Engineer: The target is thioredoxin from Actinomycetota: MGRVAWQALAVREVTDASFQREVLEASEPVIVDFWAPWCGPCRAVEPVLAELERVHAGKVAFAKLNIDENIETASRFSVLSIPTTILFEDGRPQETVIGARPRGHYERAWARWLGAET

The starting nanobody, numbered sequentially along its chain, is: QVQLQESGGGLVQAGGSLRLSCAAAGRLSSRSYMGWFRQAPGKEREFVGTMNWAGTSIYYADSVKGRFIISRDNAKNTVYLQMNSLKPEDTAVYYCAAFVPDPRYNLLWLYWGQGTQVTVSS

Predicted complex (target, then binder):
């Protein structure tokens, strides 16, 4: 919160060990960013998700999963590219966005969960 | 679209060395990454290391730093994993992976090999 650098904003981390509890058993929808530190396009996604989290506070939770350290979850949910974001609700994947996209793309993809009921 | 074939696995005594090869068939760009993962019996698959095609960015897992070396031969479309000072804990199936850019979607596609067994006896 007190960080001044835009690029230092961070979405919370989840792991293979915590995924069941923190994502699949969560009471709210959770959007998970599958990424790796050596992946150039992956670095563009987190600032966008952090901004979405701020704008749509309380609608969904956001997390990230480093596939270098957590490949089992990536394999389990058939992650075939990075970055990939998957929205999970009630223990199931609901919507997947591949690639690093502008904010509007994510808002359209997740409209049902971000409060765009109309 | 990219097929990967590992070779060079086998049985080796602790303290020994082994070199794995991974030949790629299909289209790779200078911005692709190739690397290695491994899976020990009863454990989850884990990252070992990755290198971009140009050889200018190389990452290793802490557990293998200083012992394992990734290299490449671009003419043969092949990446290598030189494993030195092997320990019984290095026993695993080793998988080659390729991460291939797709600028249309600003992403990297992941491709996997079938794996090669490495067994380090004490």

Analyst: Nothing here is measured, and all structures and effects on binding are a model's predictions.

Engineer: What does L110G, in CDR3, do?

Analyst: Predicted binding is weaker, and the mutant has no reliable placement on the target. In the parent sequence, Leu110 makes a backbone hydrogen bond with the target's Leu80 and rests against its Leu80, Ser81 and Ile82. Glycine removes the side chain and loosens the backbone, which probably costs both packing and support for that bond.

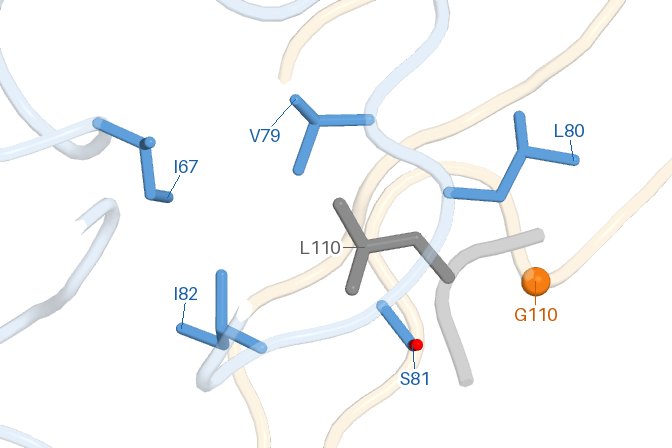
L110G beside target Leu80, Ser81 and Ile82, with the old side chain gray, the new residue orange and the target blue. The close-ups each come from a single predicted structure, whose polar contacts are dashed; the text follows the consensus of the predictions, so the two can differ.

Engineer: What about L107P, in the same loop?

Analyst: Computed binding goes down sharply, with no dependable pose. The binder's Leu107 lies against target Ser81, Ile98 and Gly99, and its neighbors on both sides make backbone hydrogen bonds to the target. Proline restricts the backbone, so it may distort a stretch that needs a precise shape.

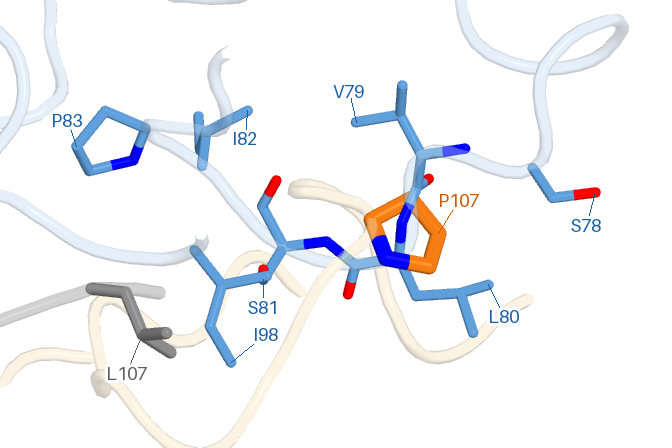
L107P overlaid on the parent's pose, near target Ser81, Ile98 and neighboring residues.

Engineer: How does Y59L in CDR2 fare?

Analyst: Predicted binding is about the same. The binder's Tyr59 leans on target Trp38, whereas leucine only grazes it, and the binder's Thr50 loses its contact with that tryptophan too. The aromatic ring at 59 seems dispensable, but with nothing gained, the parent sequence stays.

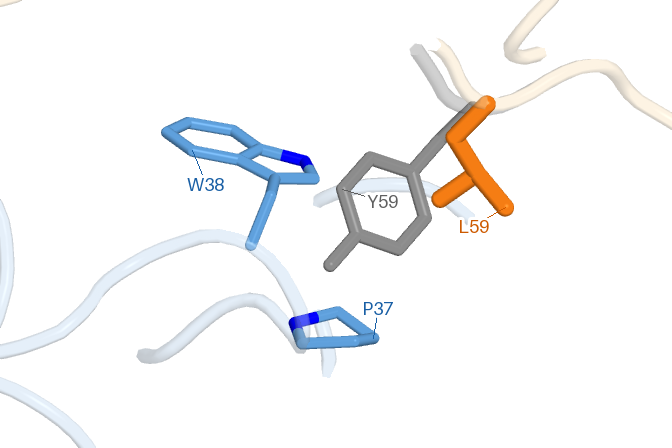
Y59L next to target Pro37 and Trp38.

Engineer: And Y33R+L110V, pairing CDR1 with CDR3?

Analyst: This mutant is expected to be a weaker binder, and its pose is uncertain. The binder's Tyr33 sits against target Trp38 and hydrogen bonds to its backbone, and arginine replaces that ring with a flexible, charged chain. Valine at 110 is shorter than leucine and may reach the target's Leu80 to Ile82 stretch less well. Either substitution could be responsible.

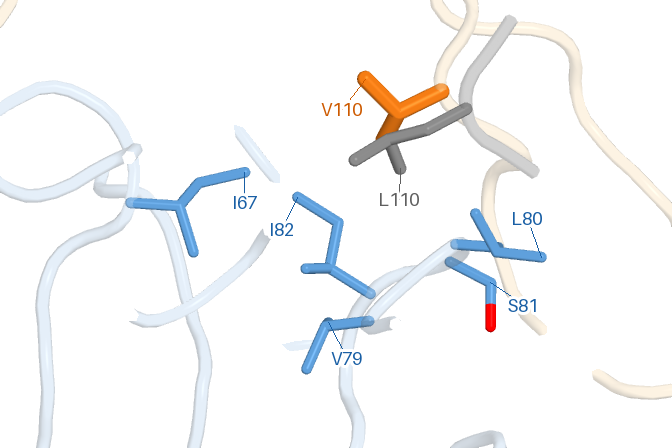
The L110V substitution near target Val79, Leu80, Ser81 and Ile82.

Engineer: What happens with L108M in CDR3?

Analyst: Computed binding hardly moves, so the substitution is not kept. Like leucine, Met108 lies against target Trp38 and Cys39 and makes a backbone hydrogen bond with target Ile82. Elsewhere, the binder's Thr50 slips off target Trp38 and its Trp109 off target Ile98. The position appears to accept another nonpolar side chain of similar size.

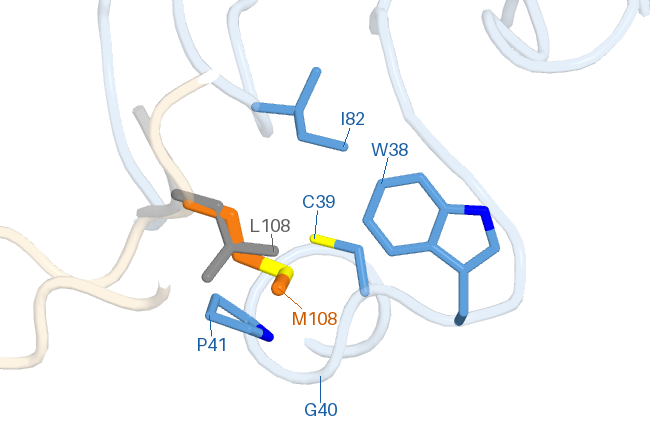
L108M among target Trp38, Cys39, Pro41 and Ile82.

Engineer: What does T50I in CDR2 give?

Analyst: Predicted binding is stronger, and this mutant becomes the parent sequence. Both threonine and isoleucine touch target Trp38, but isoleucine trades a hydroxyl for more hydrocarbon, which plausibly suits the broad indole ring better. The binder's Phe99 also gains a contact with target Ile82, suggesting that the surrounding nonpolar cluster fits more snugly.

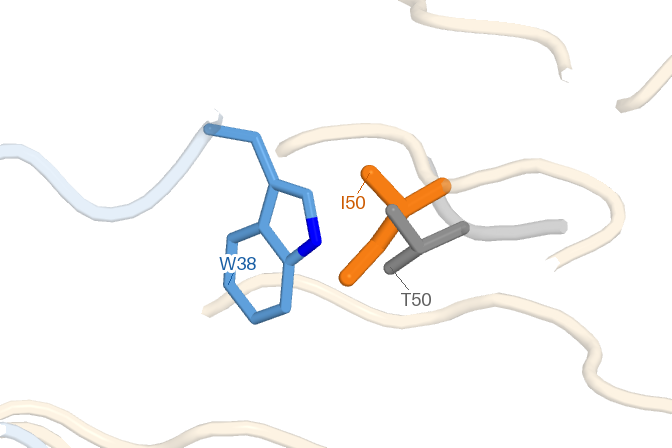
T50I beside target Trp38.

Engineer: With Ile50 in place, what about W109D in CDR3?

Analyst: Computed binding drops steeply, and the model finds no convincing pose. The binder's Trp109 covers target Leu80, Ser81 and Ile98. Aspartate is much smaller and charged, so in this version of the loop it probably gives up that coverage without finding anything to compensate.

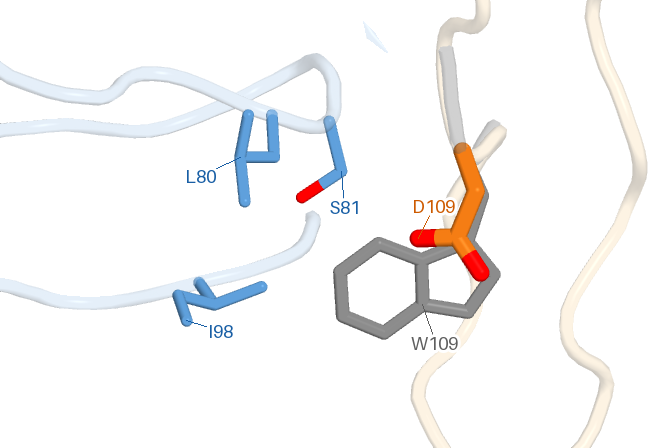
W109D near target Leu80, Ser81 and Ile98.

Engineer: How about Y105E, earlier in CDR3?

Analyst: The mutant is expected to be a much weaker binder, with no settled pose. In the parent sequence, Tyr105 rests on target Ile98 and Arg101 and shares a backbone hydrogen bond with target Ala100. Glutamate could in principle pair with the arginine, but nothing here supports that. Placing a charge against the isoleucine may be costly.

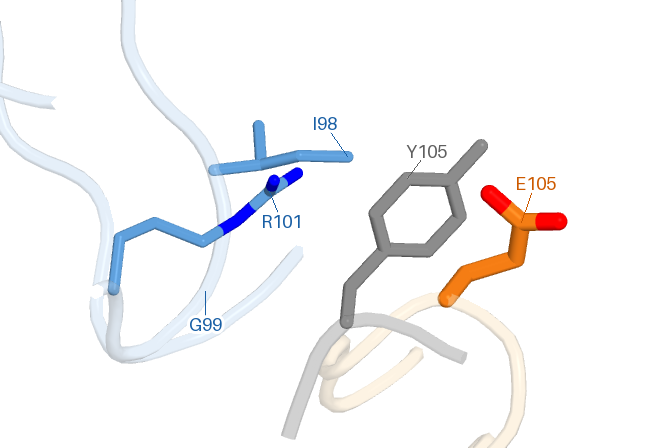
Y105E overlaid on the parent's pose, by target Ile98, Gly99 and Arg101.

Engineer: What do F99V+L110N, both in CDR3, do together?

Analyst: Predicted binding is far weaker, and the binder cannot be placed with confidence. Its Phe99 spans target Trp38 and Ile82, and its Leu110 also meets Ile82, along with Leu80 and Ser81. Valine shrinks the first side chain and asparagine makes the second polar. Both could erode the same hydrophobic patch, though their shares cannot be separated.

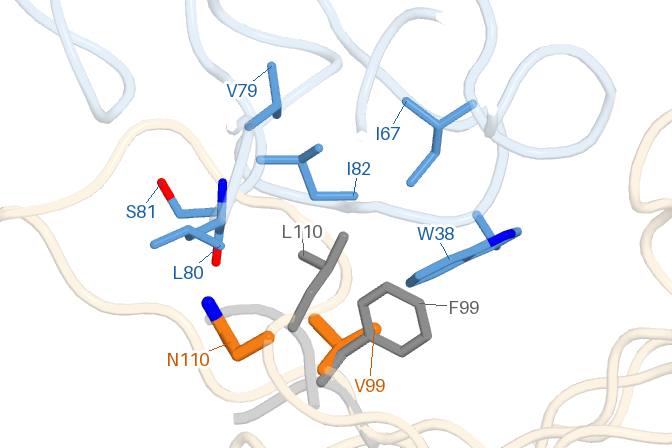
F99V+L110N overlaid on the parent's pose, with target Trp38, Ile67 and Val79 through Ile82.

Engineer: Back at position 105, what does Y105G do?

Analyst: Computed binding is essentially unchanged, and the parent sequence keeps its tyrosine. Glycine gives up the contacts with target Ile98, Ala100 and Arg101 and only brushes target Pro41.

The rest of the interface shifts. The binder's Phe37 gains contact with target Ile71, and its Asn106 gains a hydrogen bond to the backbone of target Ala100, while its Arg104 comes near the like-charged target Arg101. Binder residues Glu44, Asn106 and Trp109 lose their packing against target Asp16, Pro41 and Ile98, respectively. Since the ring can go, the trouble with glutamate more likely comes from what it adds than from what it removes.

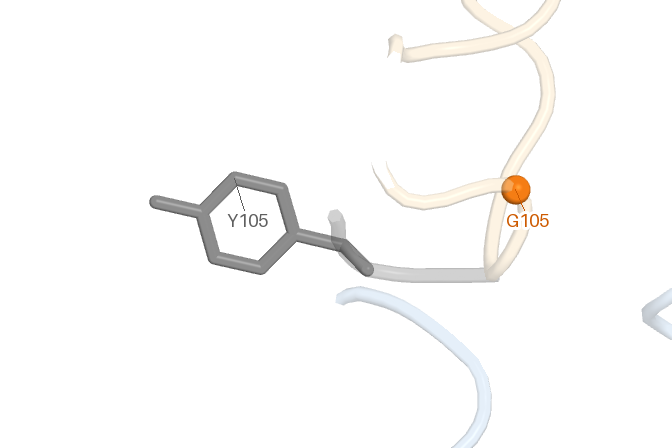
Y105G with the old binder overlaid on the new pose, and no target residue near enough to draw.

Engineer: And Y33F in CDR1?

Analyst: Predicted binding stays level, so Tyr33 remains. In the current parent sequence it lies against target Trp38 without the hydrogen bond seen in the starting design, and phenylalanine makes the same contact. The hydroxyl apparently adds little.

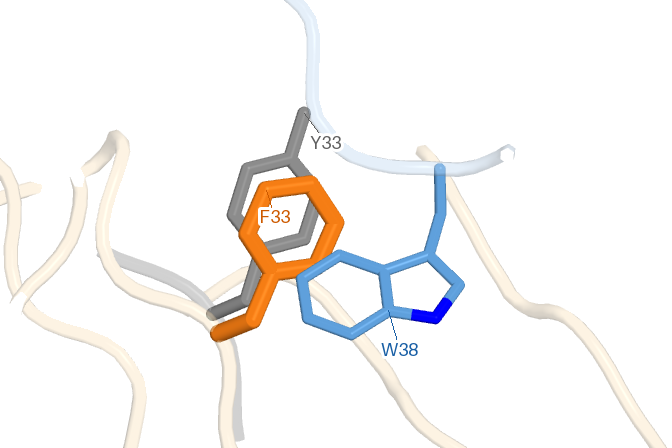
Y33F beside target Trp38.

Engineer: What comes of L107Q+L110M in CDR3?

Analyst: Computed binding goes down a long way, and no trustworthy pose emerges. Glutamine puts a polar amide where the binder's Leu107 meets target Ser81, Ile98 and Gly99. Methionine keeps position 110 nonpolar but changes the shape presented to target Leu80, Ser81 and Ile82. Glutamine is the bigger chemical change, but this mutant cannot show which substitution does the damage.

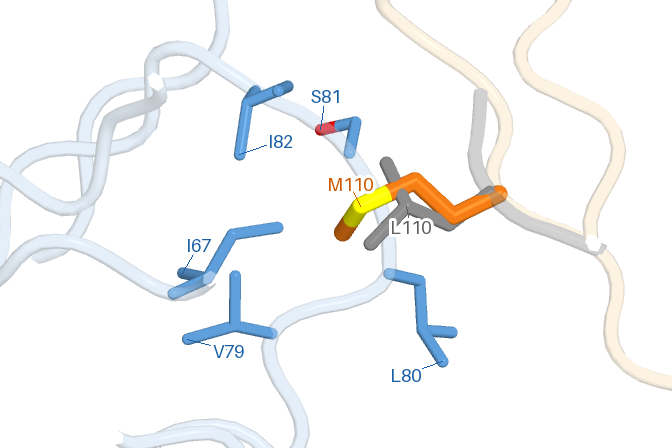
The L110M substitution overlaid on the parent's pose, near target Ile67 and Val79 through Ile82.

Engineer: How does W109L compare with the parent sequence?

Analyst: It is expected to bind much more weakly, and its placement is unresolved. Leucine is hydrophobic, yet it apparently cannot stand in for the binder's Trp109 across target Leu80, Ser81 and Ile98. Taken with the aspartate result, this suggests that the loop as it stands depends on tryptophan's size or shape.

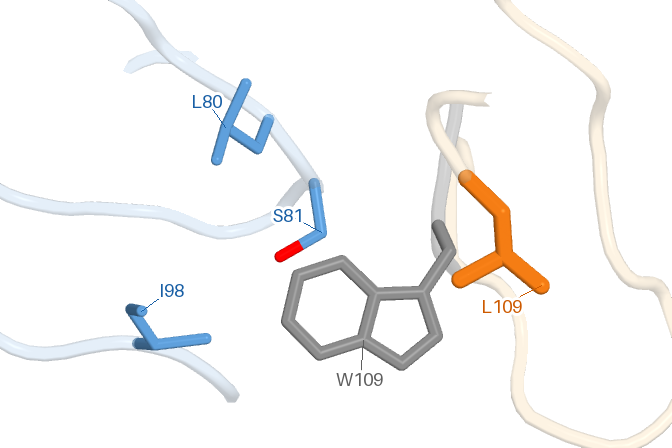
W109L near target Leu80, Ser81 and Ile98.

Engineer: What is the effect of L107A?

Analyst: Computed binding goes up, making this the new parent sequence. Where leucine presses on target Ser81, Ile98 and Gly99, alanine only lightly touches those residues, plus target Ile82 and Pro83. The binder's Leu110 also loses its contact with Ile82. The contacts alone do not explain the gain. One possibility is that the spot is cramped, and a methyl group lets the loop settle without the backbone restriction of proline.

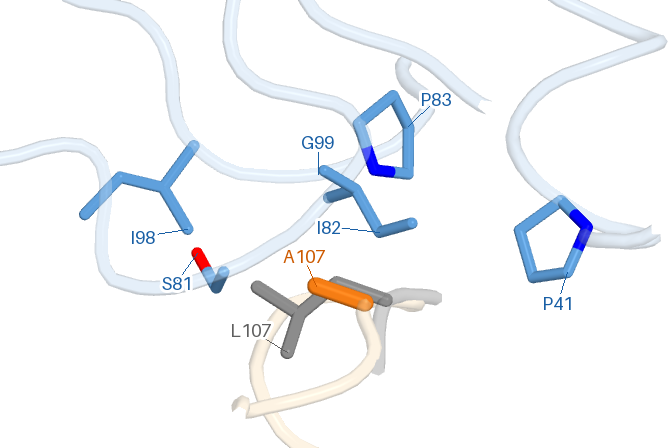
L107A surrounded by target Ser81, Ile82, Pro83, Ile98 and Gly99.

Engineer: With Ile50 and Ala107 carried forward, what about W109D+L110M?

Analyst: Predicted binding is stronger, and both substitutions join the parent sequence. Trp109, which by now lies only against target Leu80 and Ser81, gives way to an aspartate that hydrogen bonds to Ser81. Met110 keeps the backbone bond with target Leu80 and adds packing against target Val79 and Leu80, which Leu110 lacks in this background. The binder's Tyr105 also picks up contact with target Arg101.

Engineer: Both substitutions appear in earlier mutants. What differs?

Analyst: W109D is sharply unfavorable with leucines at 107 and 110, and the earlier L110M comes with Gln107. Here Ala107 may let the loop sit so that aspartate reaches the serine and methionine finds nonpolar surface. That is an inference, and neither substitution can take the credit alone.

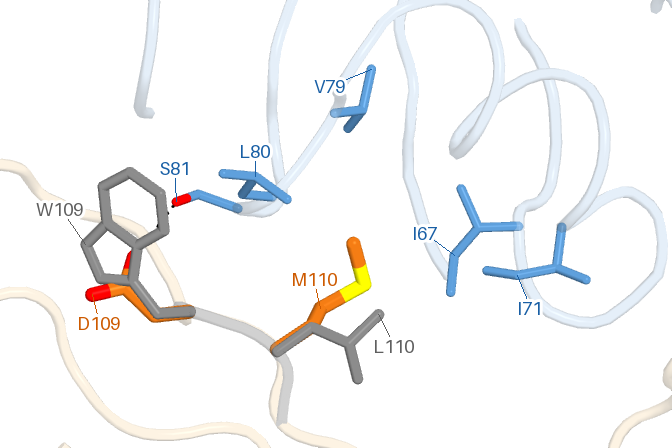
W109D+L110M with target Ile67, Ile71, Val79, Leu80 and Ser81.

Engineer: What do Y105R+L108K do in CDR3?

Analyst: The mutant is expected to be a far weaker binder, lacking any firm pose. The binder's Tyr105 lies on target Ile98 and Arg101, so an arginine there could be repelled. Its Leu108 sits against target Cys39 and makes a backbone hydrogen bond with target Ile82, and lysine would bring a charge into that nonpolar setting. Either or both may account for the loss.

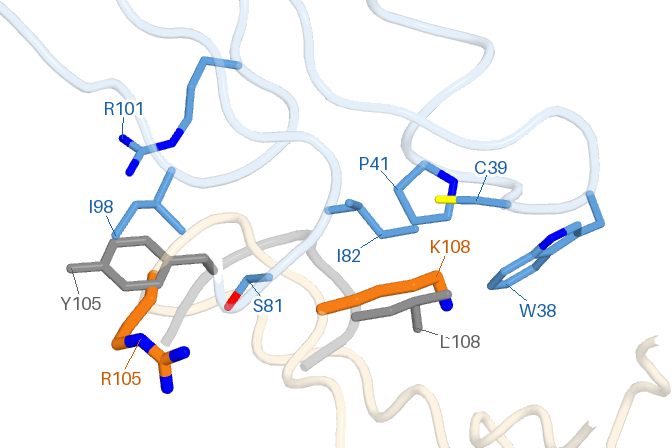
Y105R+L108K overlaid on the parent's pose, with target Trp38, Cys39, Ile82, Ile98 and Arg101.

Engineer: And Y33S+D102K, in CDR1 and CDR3?

Analyst: Computed binding falls heavily. Serine at 33 loses tyrosine's contact with target Trp38 and makes no consistent replacement. Position 102 only skims target Ser81, whether it is aspartate or lysine. The binder's Phe99 also comes away from target Ile82, and its Tyr105 from target Arg101. Losing the ring is a plausible cause, but the charge reversal could also disturb CDR3.

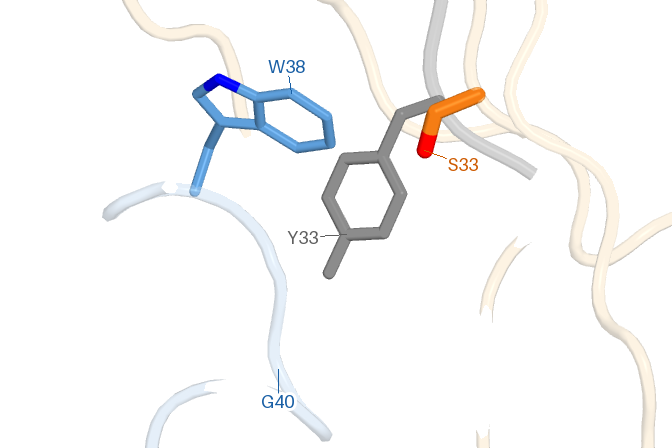
The Y33S substitution near target Trp38 and Gly40.

Engineer: Which design comes out best overall?

Analyst: It is the one carrying T50I+L107A+W109D+L110M. Its predicted binding is far stronger than the starting design's, and its interface is modelled with confidence.

Its sequence is: QVQLQESGGGLVQAGGSLRLSCAAAGRLSSRSYMGWFRQAPGKEREFVGIMNWAGTSIYYADSVKGRFIISRDNAKNTVYLQMNSLKPEDTAVYYCAAFVPDPRYNALDMYWGQGTQVTVSS

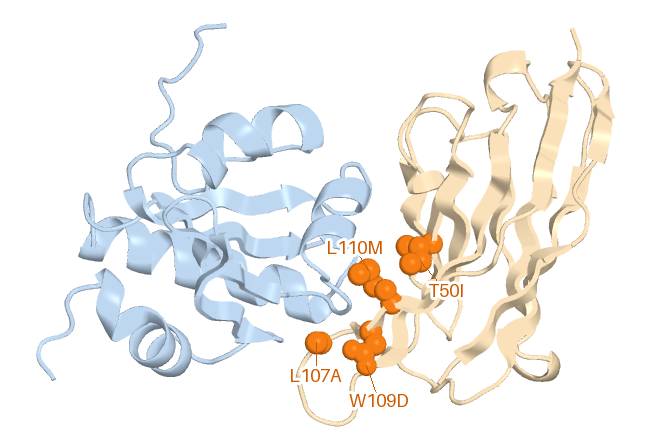
The final complex, with the target pale blue, the binder pale orange and the side chains that differ from the start as orange spheres.

Engineer: So what does this target want from a binder?

Analyst: The predictions favor a nonpolar cluster around target Trp38, formed by the binder's Tyr33, Phe47, Ile50, Tyr59 and Phe99, with Phe99 also reaching target Ile67 and Ile82. Either tyrosine or phenylalanine serves at 33, isoleucine is preferred to threonine at 50, and 59 tolerates leucine.

They also favor a CDR3 held by backbone hydrogen bonds from binder positions 106, 108 and 110 to target Ala100, Ile82 and Leu80. That loop does best with a small alanine at 107, leucine or methionine at 108, and a long nonpolar side chain at 110. Aspartate at 109, bonded to target Ser81, is favored only in the company of Ala107 and Met110, while tryptophan is preferred in the original loop. The framework adds contacts, from Arg45 and Trp112 to target Ile71 and from Phe47 to target Asp68, though no mutant probes them.

The predictions argue against proline at 107, glycine at 110 and glutamate at 105. Less certainly, because the evidence comes from paired substitutions, they disfavor positive charge at 105 or 108, polar residues at 107 or 110, and loss of the rings at 33 and 99.